User: The target is a globin from Photobacterium. What is the site like for this nanobody?

Target sequence: MDVIQIFNDSYDRCNRNDEFLDIFYTKFFEKGERFKRMFDGVDMTKQMTMMKASLLIIMLASTSASARTSVRVYALRHGKDGLGIHEEDLNIWFSCLLEAVASCDPYFNPHVEEAWRRCFEDGLQIMREECG

Starting nanobody: QVQLVESGGGMVQPGGSLRLSCAASGFTFEDWLMSWVRRAPGKGPEWVSVIVPNGGETSYADSVEGRFTISRDNAKNTLYLQMNSLKPEDTALYYCARLDPDPFLENDYWGQGTQVTVSS

This is the structural model for those sequences.
Amino acid sequence: MDVIQIFNDSYDRCNRNDEFLDIFYTKFFEKGERFKRMFDGVDMTKQMTMMKASLLIIMLASTSASARTSVRVYALRHGKDGLGIHEEDLNIWFSCLLEAVASCDPYFNPHVEEAWRRCFEDGLQIMREECG
Amino acid sequence: QVQLVESGGGMVQPGGSLRLSCAASGFTFEDWLMSWVRRAPGKGPEWVSVIVPNGGETSYADSVEGRFTISRDNAKNTLYLQMNSLKPEDTALYYCARLDPDPFLENDYWGQGTQVTVSS
């Protein structure tokens, strides 16, 4: 089974768990008060709904030139002068995402973890480069 | 001013088909990721589908995969959702959304929605 298929199956299992993104944001906010403050006044139901689409676009940057371009255009528009996206914050964000996957995917194992890492590598790297 | 106007909703019997449209204005449509989101009665919003700017890549929620097809016409600034094999659980208000993918804060624009009702 290839890396993308392993990822797609895990993503689908996680999304069938209604608590997946709740668990993610709980873990993420525990990493620092500044992360929680980023979301002051945000409609978290709307945020979590659209986060599912954003995850897929970041993943598709590994296999799609159009998705890669979209991630780059986003990063350029919001650069380091924007909303304070720092390289270490992206690393914390992805670590929390993997912890949520581990909590929500009943078939989580080292192969699933590797699939998530490889599928997100290109998209996250583009974001790191444009954050400066 | 960003505007997203959905249309094409209506009543349909189980197994039927509908095609939703979303007319976009106020931004360079061809540069943006576009998405469909739906909200069933008494439930929170559910992401349905997303399409990359050039239309070459699409993705779907598990609940609609194989039945729904997202597409776009960049020359007409229009997003589409072809819905086939409709089920009562597809009954919802369907929103067109311009996606601004941000790992931290989503800054998306949503239309007013178009109602789809699937019932006998």

Expert: The site is mostly helical, with a few loop residues, and mixes hydrophobic and polar side chains. All structures and binding changes here are computed predictions, not laboratory measurements. Numbering is sequential along each chain, not by an antibody scheme.

User: What does Leu33Phe do in the binder's CDR1?

Expert: Leu33 rests against target Ile57 and Ser70. With phenylalanine, the modelled interface improves, making this the best design so far. The ring touches target Ile57 and Val71, probably filling that hydrophobic patch better. Nearby, the salt bridge to target Arg77 passes from binder Asp100 to Asp31.

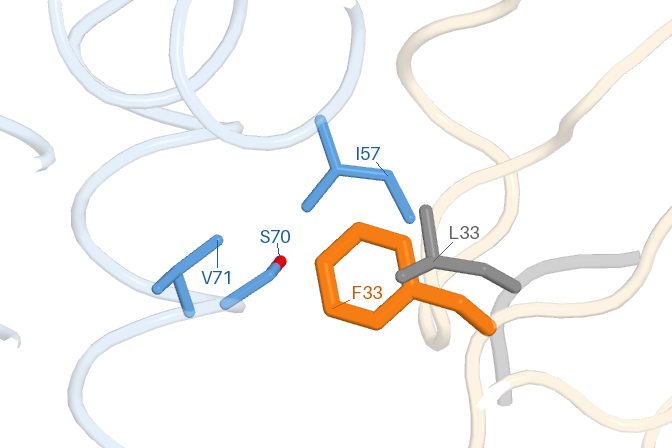
Leu33Phe, with the old side chain gray, the new one orange, and target Ile57, Ser70 and Val71 blue. The close-ups each come from a single predicted structure, whose polar contacts are dashed; a bond that most other predictions lack is treated as absent in the text.

User: Building on that, what about Asp100Phe in CDR3?

Expert: Asp100 hydrogen-bonds to target Tyr74. Predicted binding is weaker in the mutant. Phenylalanine still touches the tyrosine, but that contact apparently cannot replace the hydrogen bond.

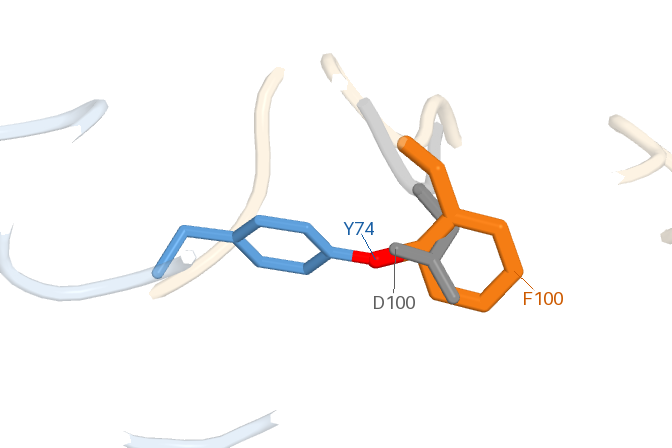
Asp100Phe beside target Tyr74.

User: And Phe104Tyr, in the same loop?

Expert: Phe104 sits among target Phe28, Met38, Ile85, Asp89, Leu90 and Trp93, its backbone bonding to Gln47. Predicted affinity decreases. Tyrosine loses target Asp89, Leu90 and Trp93, suggesting that its hydroxyl fits poorly in this largely hydrophobic pocket.

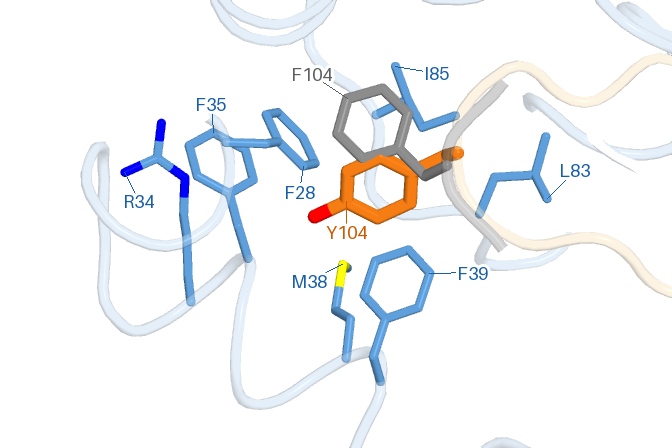
Phe104Tyr with target residues including Phe28, Met38 and Ile85.

User: How does Leu99Trp fare?

Expert: Leu99, in CDR3, touches target Met50 and Ile57. The modelled interface deteriorates. Tryptophan adds target Ala53, Ser54 and a hydrogen bond to the Met50 backbone, but binder Pro45 loses its backbone bond to target Thr49. The bulk may displace neighbouring contacts.

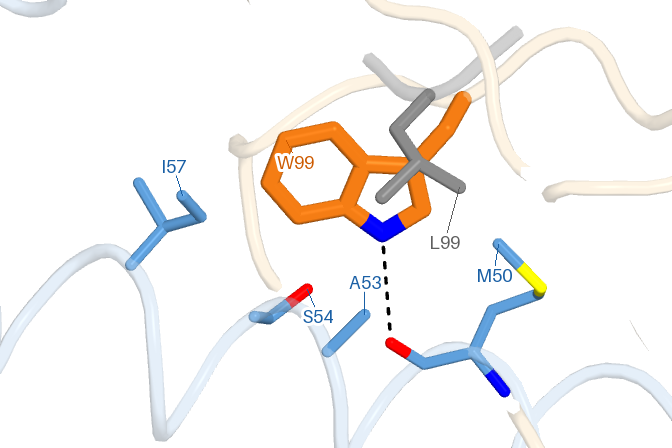
Leu99Trp among target Met50, Ala53, Ser54 and Ile57.

User: What happens with Ser35Phe in CDR1?

Expert: Ser35 only grazes target Met50. Predicted binding is reduced. The ring reaches target Ala53 and Ile57, but binder Pro103 loses its backbone bond to target Trp93, and binder Asp62 its salt bridge to target Arg16. Accommodating the ring may shift the nanobody.

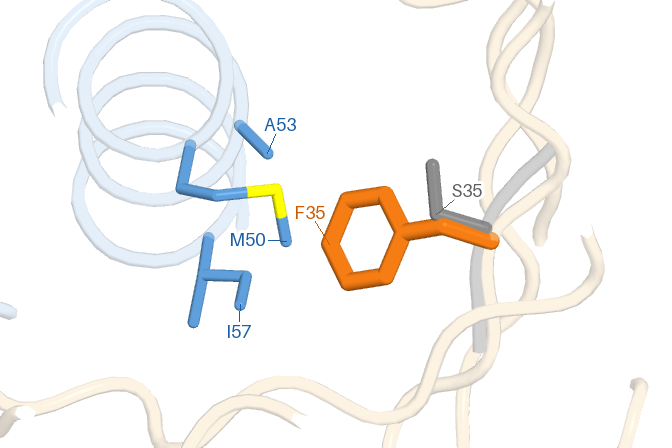
Ser35Phe near target Met50, Ala53 and Ile57.

User: And Ser35Tyr?

Expert: This replaces the same serine at the edge of target Met50, and the modelled interaction gets weaker. Tyrosine lies against that methionine, while binder Phe104 loses its backbone bond to target Gln47. Both aromatics seem too large here.

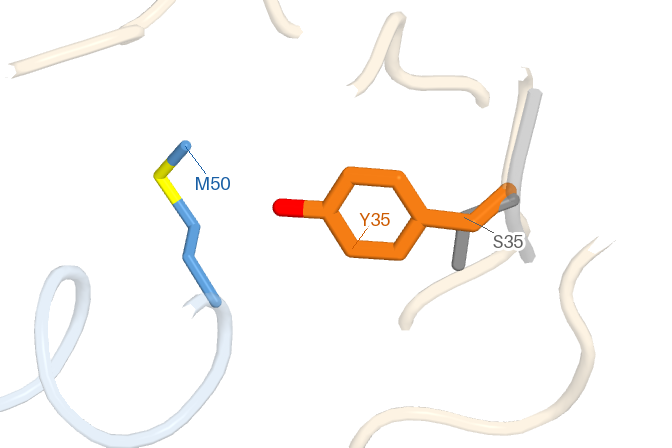
Ser35Tyr beside target Met50.

User: What does Glu57Leu do in CDR2?

Expert: Glu57 touches target Ser64 and hydrogen-bonds to it. Predicted binding is far weaker, and the mutant cannot be placed reliably. Leucine's side chain cannot form that bond, which may contribute.

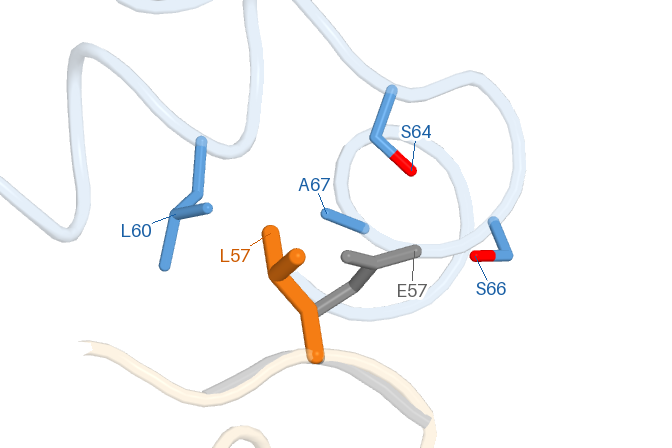
Glu57Leu laid onto the earlier design's pose, near target Leu60, Ser64, Ser66 and Ala67.

User: What about Glu57Lys?

Expert: This reverses the charge facing target Ser64. Predicted affinity decreases sharply, leaving no trustworthy arrangement to inspect. One possible reason is that lysine's charged amine cannot accept a hydrogen bond as glutamate does.

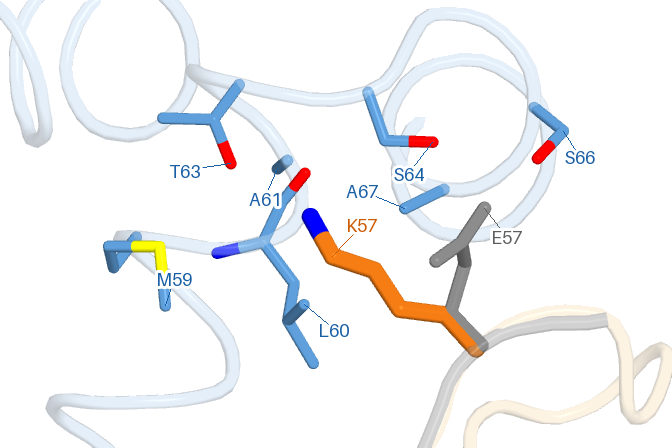
Glu57Lys overlaid on the earlier pose, with target residues including Leu60, Ser64 and Ser66.

User: And Glu57Asn?

Expert: The partner of target Ser64 becomes a shorter, neutral amide. The modelled interface deteriorates greatly, and the binding geometry is uncertain. Polarity alone seems insufficient, so glutamate's reach, charge or both may matter.

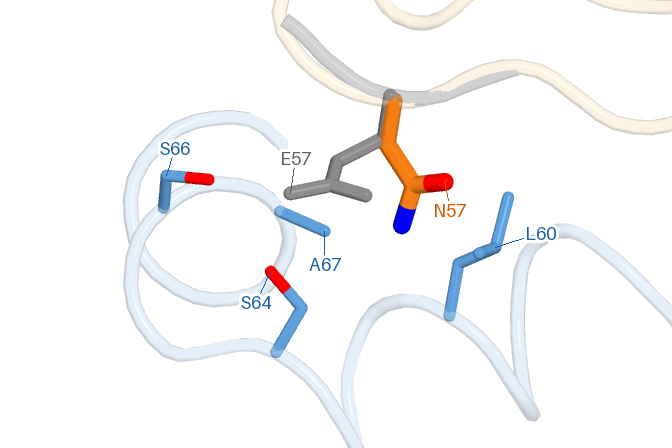
Glu57Asn placed on the earlier pose, beside target Leu60, Ser64, Ser66 and Ala67.

User: Back in CDR3, how does Phe104Ser fare?

Expert: Phe104 occupies the pocket lined by target Phe28, Met38, Leu90 and Trp93. Predicted binding is reduced. Serine keeps only target Ile85, presumably leaving the pocket underfilled. Together with tyrosine, it suggests a need for both bulk and a nonpolar tip.

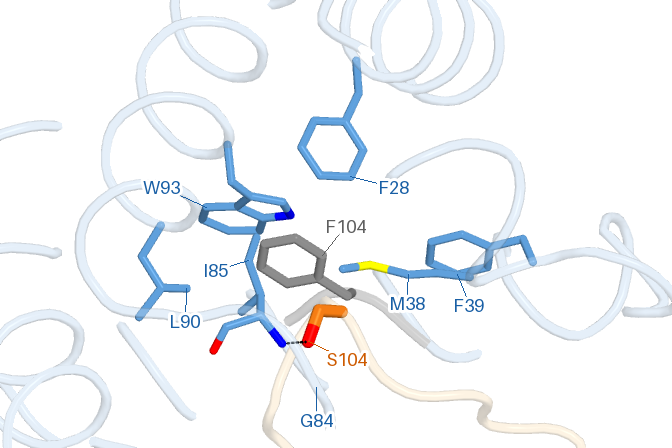
Phe104Ser with target residues including Phe28, Ile85 and Trp93.

User: What happens with Glu57Tyr?

Expert: An aromatic ring replaces the carboxylate bonded to target Ser64. The modelled interaction gets much weaker, with no dependable placement. Hydrophobic, positive, amide and aromatic replacements all fare badly, pointing to a specific preference for glutamate.

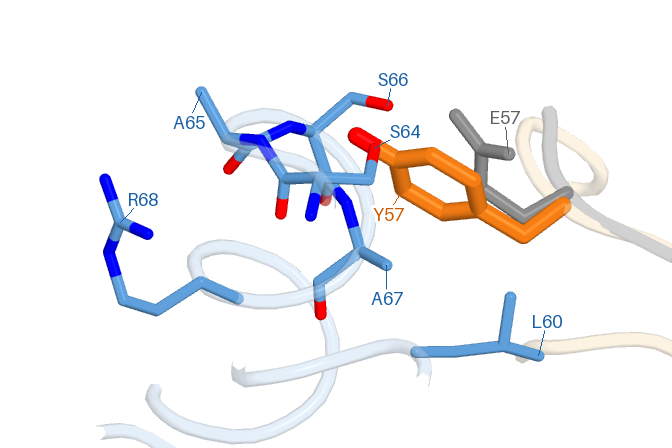
Glu57Tyr superimposed on the earlier pose, near target residues including Ser64, Ser66 and Arg68.

User: And Pro103Leu in CDR3?

Expert: Pro103 contacts target Trp93 and Met127, and its backbone hydrogen-bonds to that tryptophan. Predicted affinity decreases steeply. The complex is too uncertain to assign new contacts, but proline's rigidity may shape the loop that presents binder Phe104.

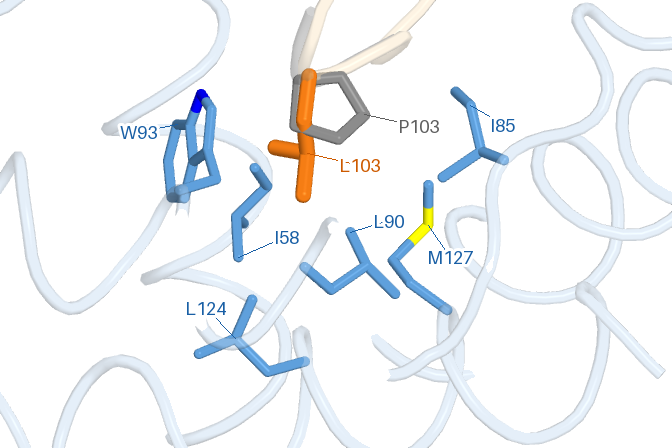
Pro103Leu with target residues including Leu90, Trp93 and Met127.

User: What does Leu105Trp do?

Expert: Leu105, also in CDR3, leans on target Phe39. Predicted binding is essentially unchanged, so leucine stays. Tryptophan instead touches target Leu83 and makes a backbone bond to Gln47, apparently an even trade.

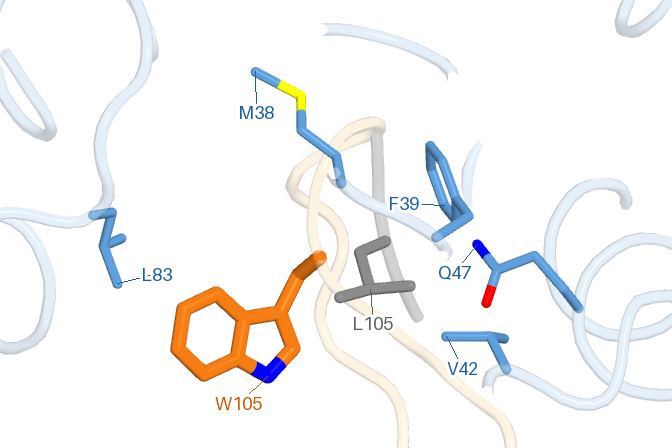
Leu105Trp near target residues including Phe39, Gln47 and Leu83.

User: How about its neighbour, Glu106Gly?

Expert: Glu106 touches target Gln47, Met50 and Met51, hydrogen-bonding to Ser54 and, through its backbone, to Gln47. Predicted binding is stronger, and this mutant becomes the best design so far. Glycine itself makes little contact, but binder Ala97 now meets target Met50, and binder Val50 meets target Ala53. Removing a large, charged side chain may let the surfaces settle together, although some other contacts are lost.

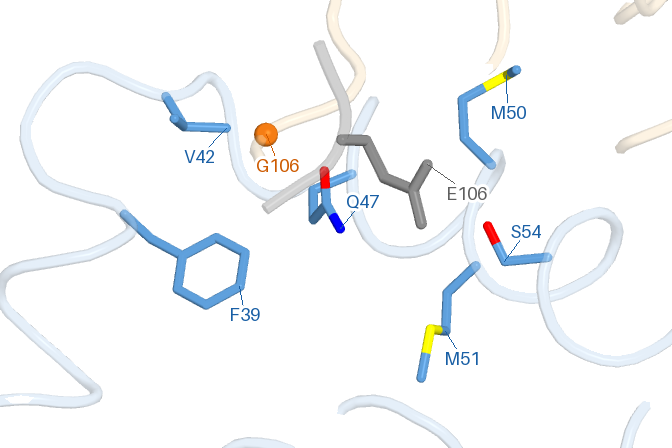
Glu106Gly with target residues including Gln47, Met50, Met51 and Ser54.

User: On that design, what does Phe33Met do?

Expert: Phe33 now lies against target Ile57, Ser70, Val71 and Tyr74. The modelled interface deteriorates severely. Methionine keeps all but Val71, while the hydrogen bonds from binder Glu57 to target Ser64 and binder Asp100 to target Tyr74 disappear. As with the original leucine, an aliphatic chain may brace this patch less well than a ring.

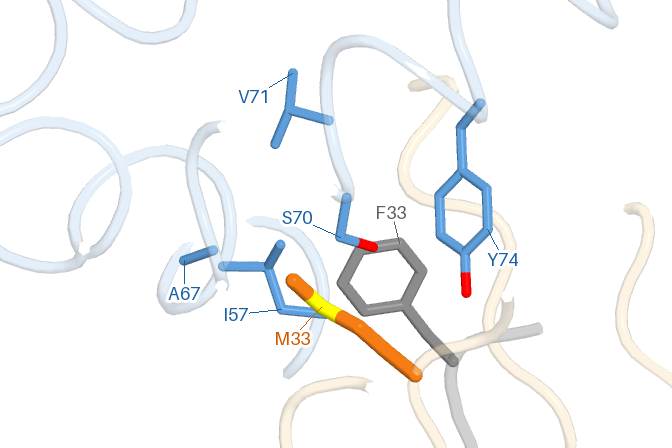
Phe33Met among target Ile57, Ala67, Ser70, Val71 and Tyr74.

User: And Pro53Asn in CDR2?

Expert: Pro53 rests on target Ser70. Predicted affinity increases, so the mutation joins the best design so far. Asparagine only skims target Ser70, Val73 and Tyr74, but binder Asn54 gains a hydrogen bond to target Ser70. The benefit may be indirect, with the loop freer to adjust without proline.

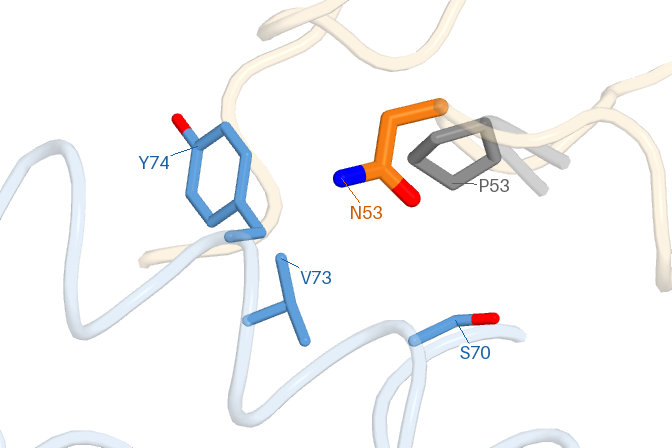
Pro53Asn beside target Ser70, Val73 and Tyr74.

User: What about Ala97Gln?

Expert: Ala97, at the base of CDR3, touches target Met50. Predicted binding is greatly reduced, and no reliable complex emerges. The longer, polar glutamine may not fit against the methionine.

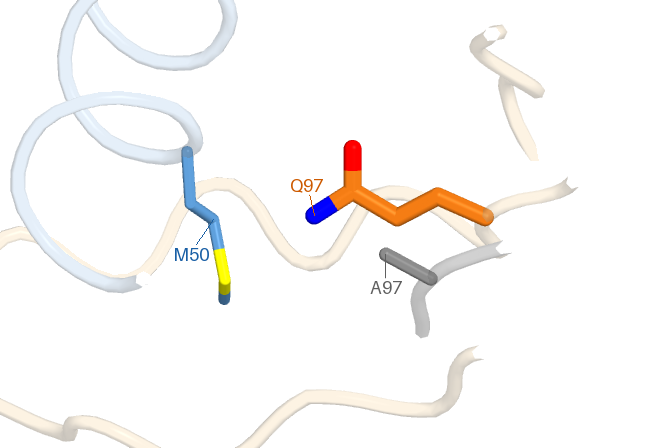
Ala97Gln laid onto the earlier pose, beside target Met50.

User: Which design is best overall?

Expert: It is Leu33Phe/Pro53Asn/Glu106Gly, with a confidently modelled interface and far stronger predicted binding than the start.

Its sequence: QVQLVESGGGMVQPGGSLRLSCAASGFTFEDWFMSWVRRAPGKGPEWVSVIVNNGGETSYADSVEGRFTISRDNAKNTLYLQMNSLKPEDTALYYCARLDPDPFLGNDYWGQGTQVTVSS

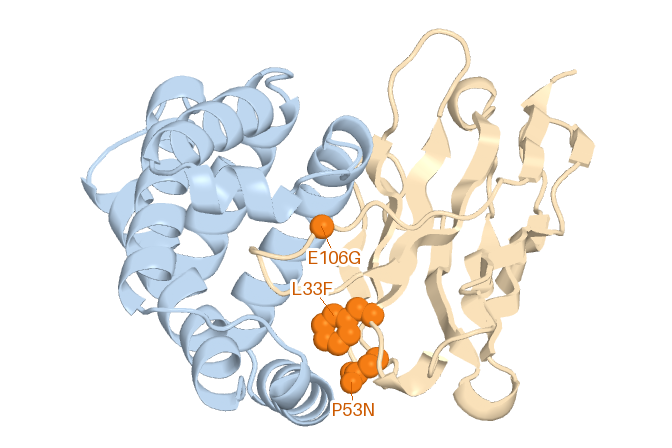
The final complex, with the target pale blue, the binder pale orange and side chains that differ from the start as orange spheres.

User: So what does this target want from a binder?

Expert: The predictions favor phenylalanine at binder position 104, in the pocket around target Phe28, Leu90 and Trp93, and at binder position 33, against target Ile57, Val71 and Tyr74. They also favor binder Pro103 beside target Trp93, and the acidic binder residues Glu57 and Asp100, hydrogen-bonded to target Ser64 and Tyr74 respectively. The nanobody's framework adds contacts through Val37, Pro45, Trp47 and Trp110, though no mutant tests them.

Around target Met50, the predictions favor modest size: binder Ser35, Ala97, Leu99 and Gly106. Binder position 53 does better with asparagine than proline, while 105 tolerates leucine or tryptophan. For predicted binding, the changes to avoid are adding bulk at binder positions 35, 97 and 99, removing the carboxylates at 57 and 100, giving up the rings at 33 and 103, and putting a hydroxyl-bearing side chain at 104.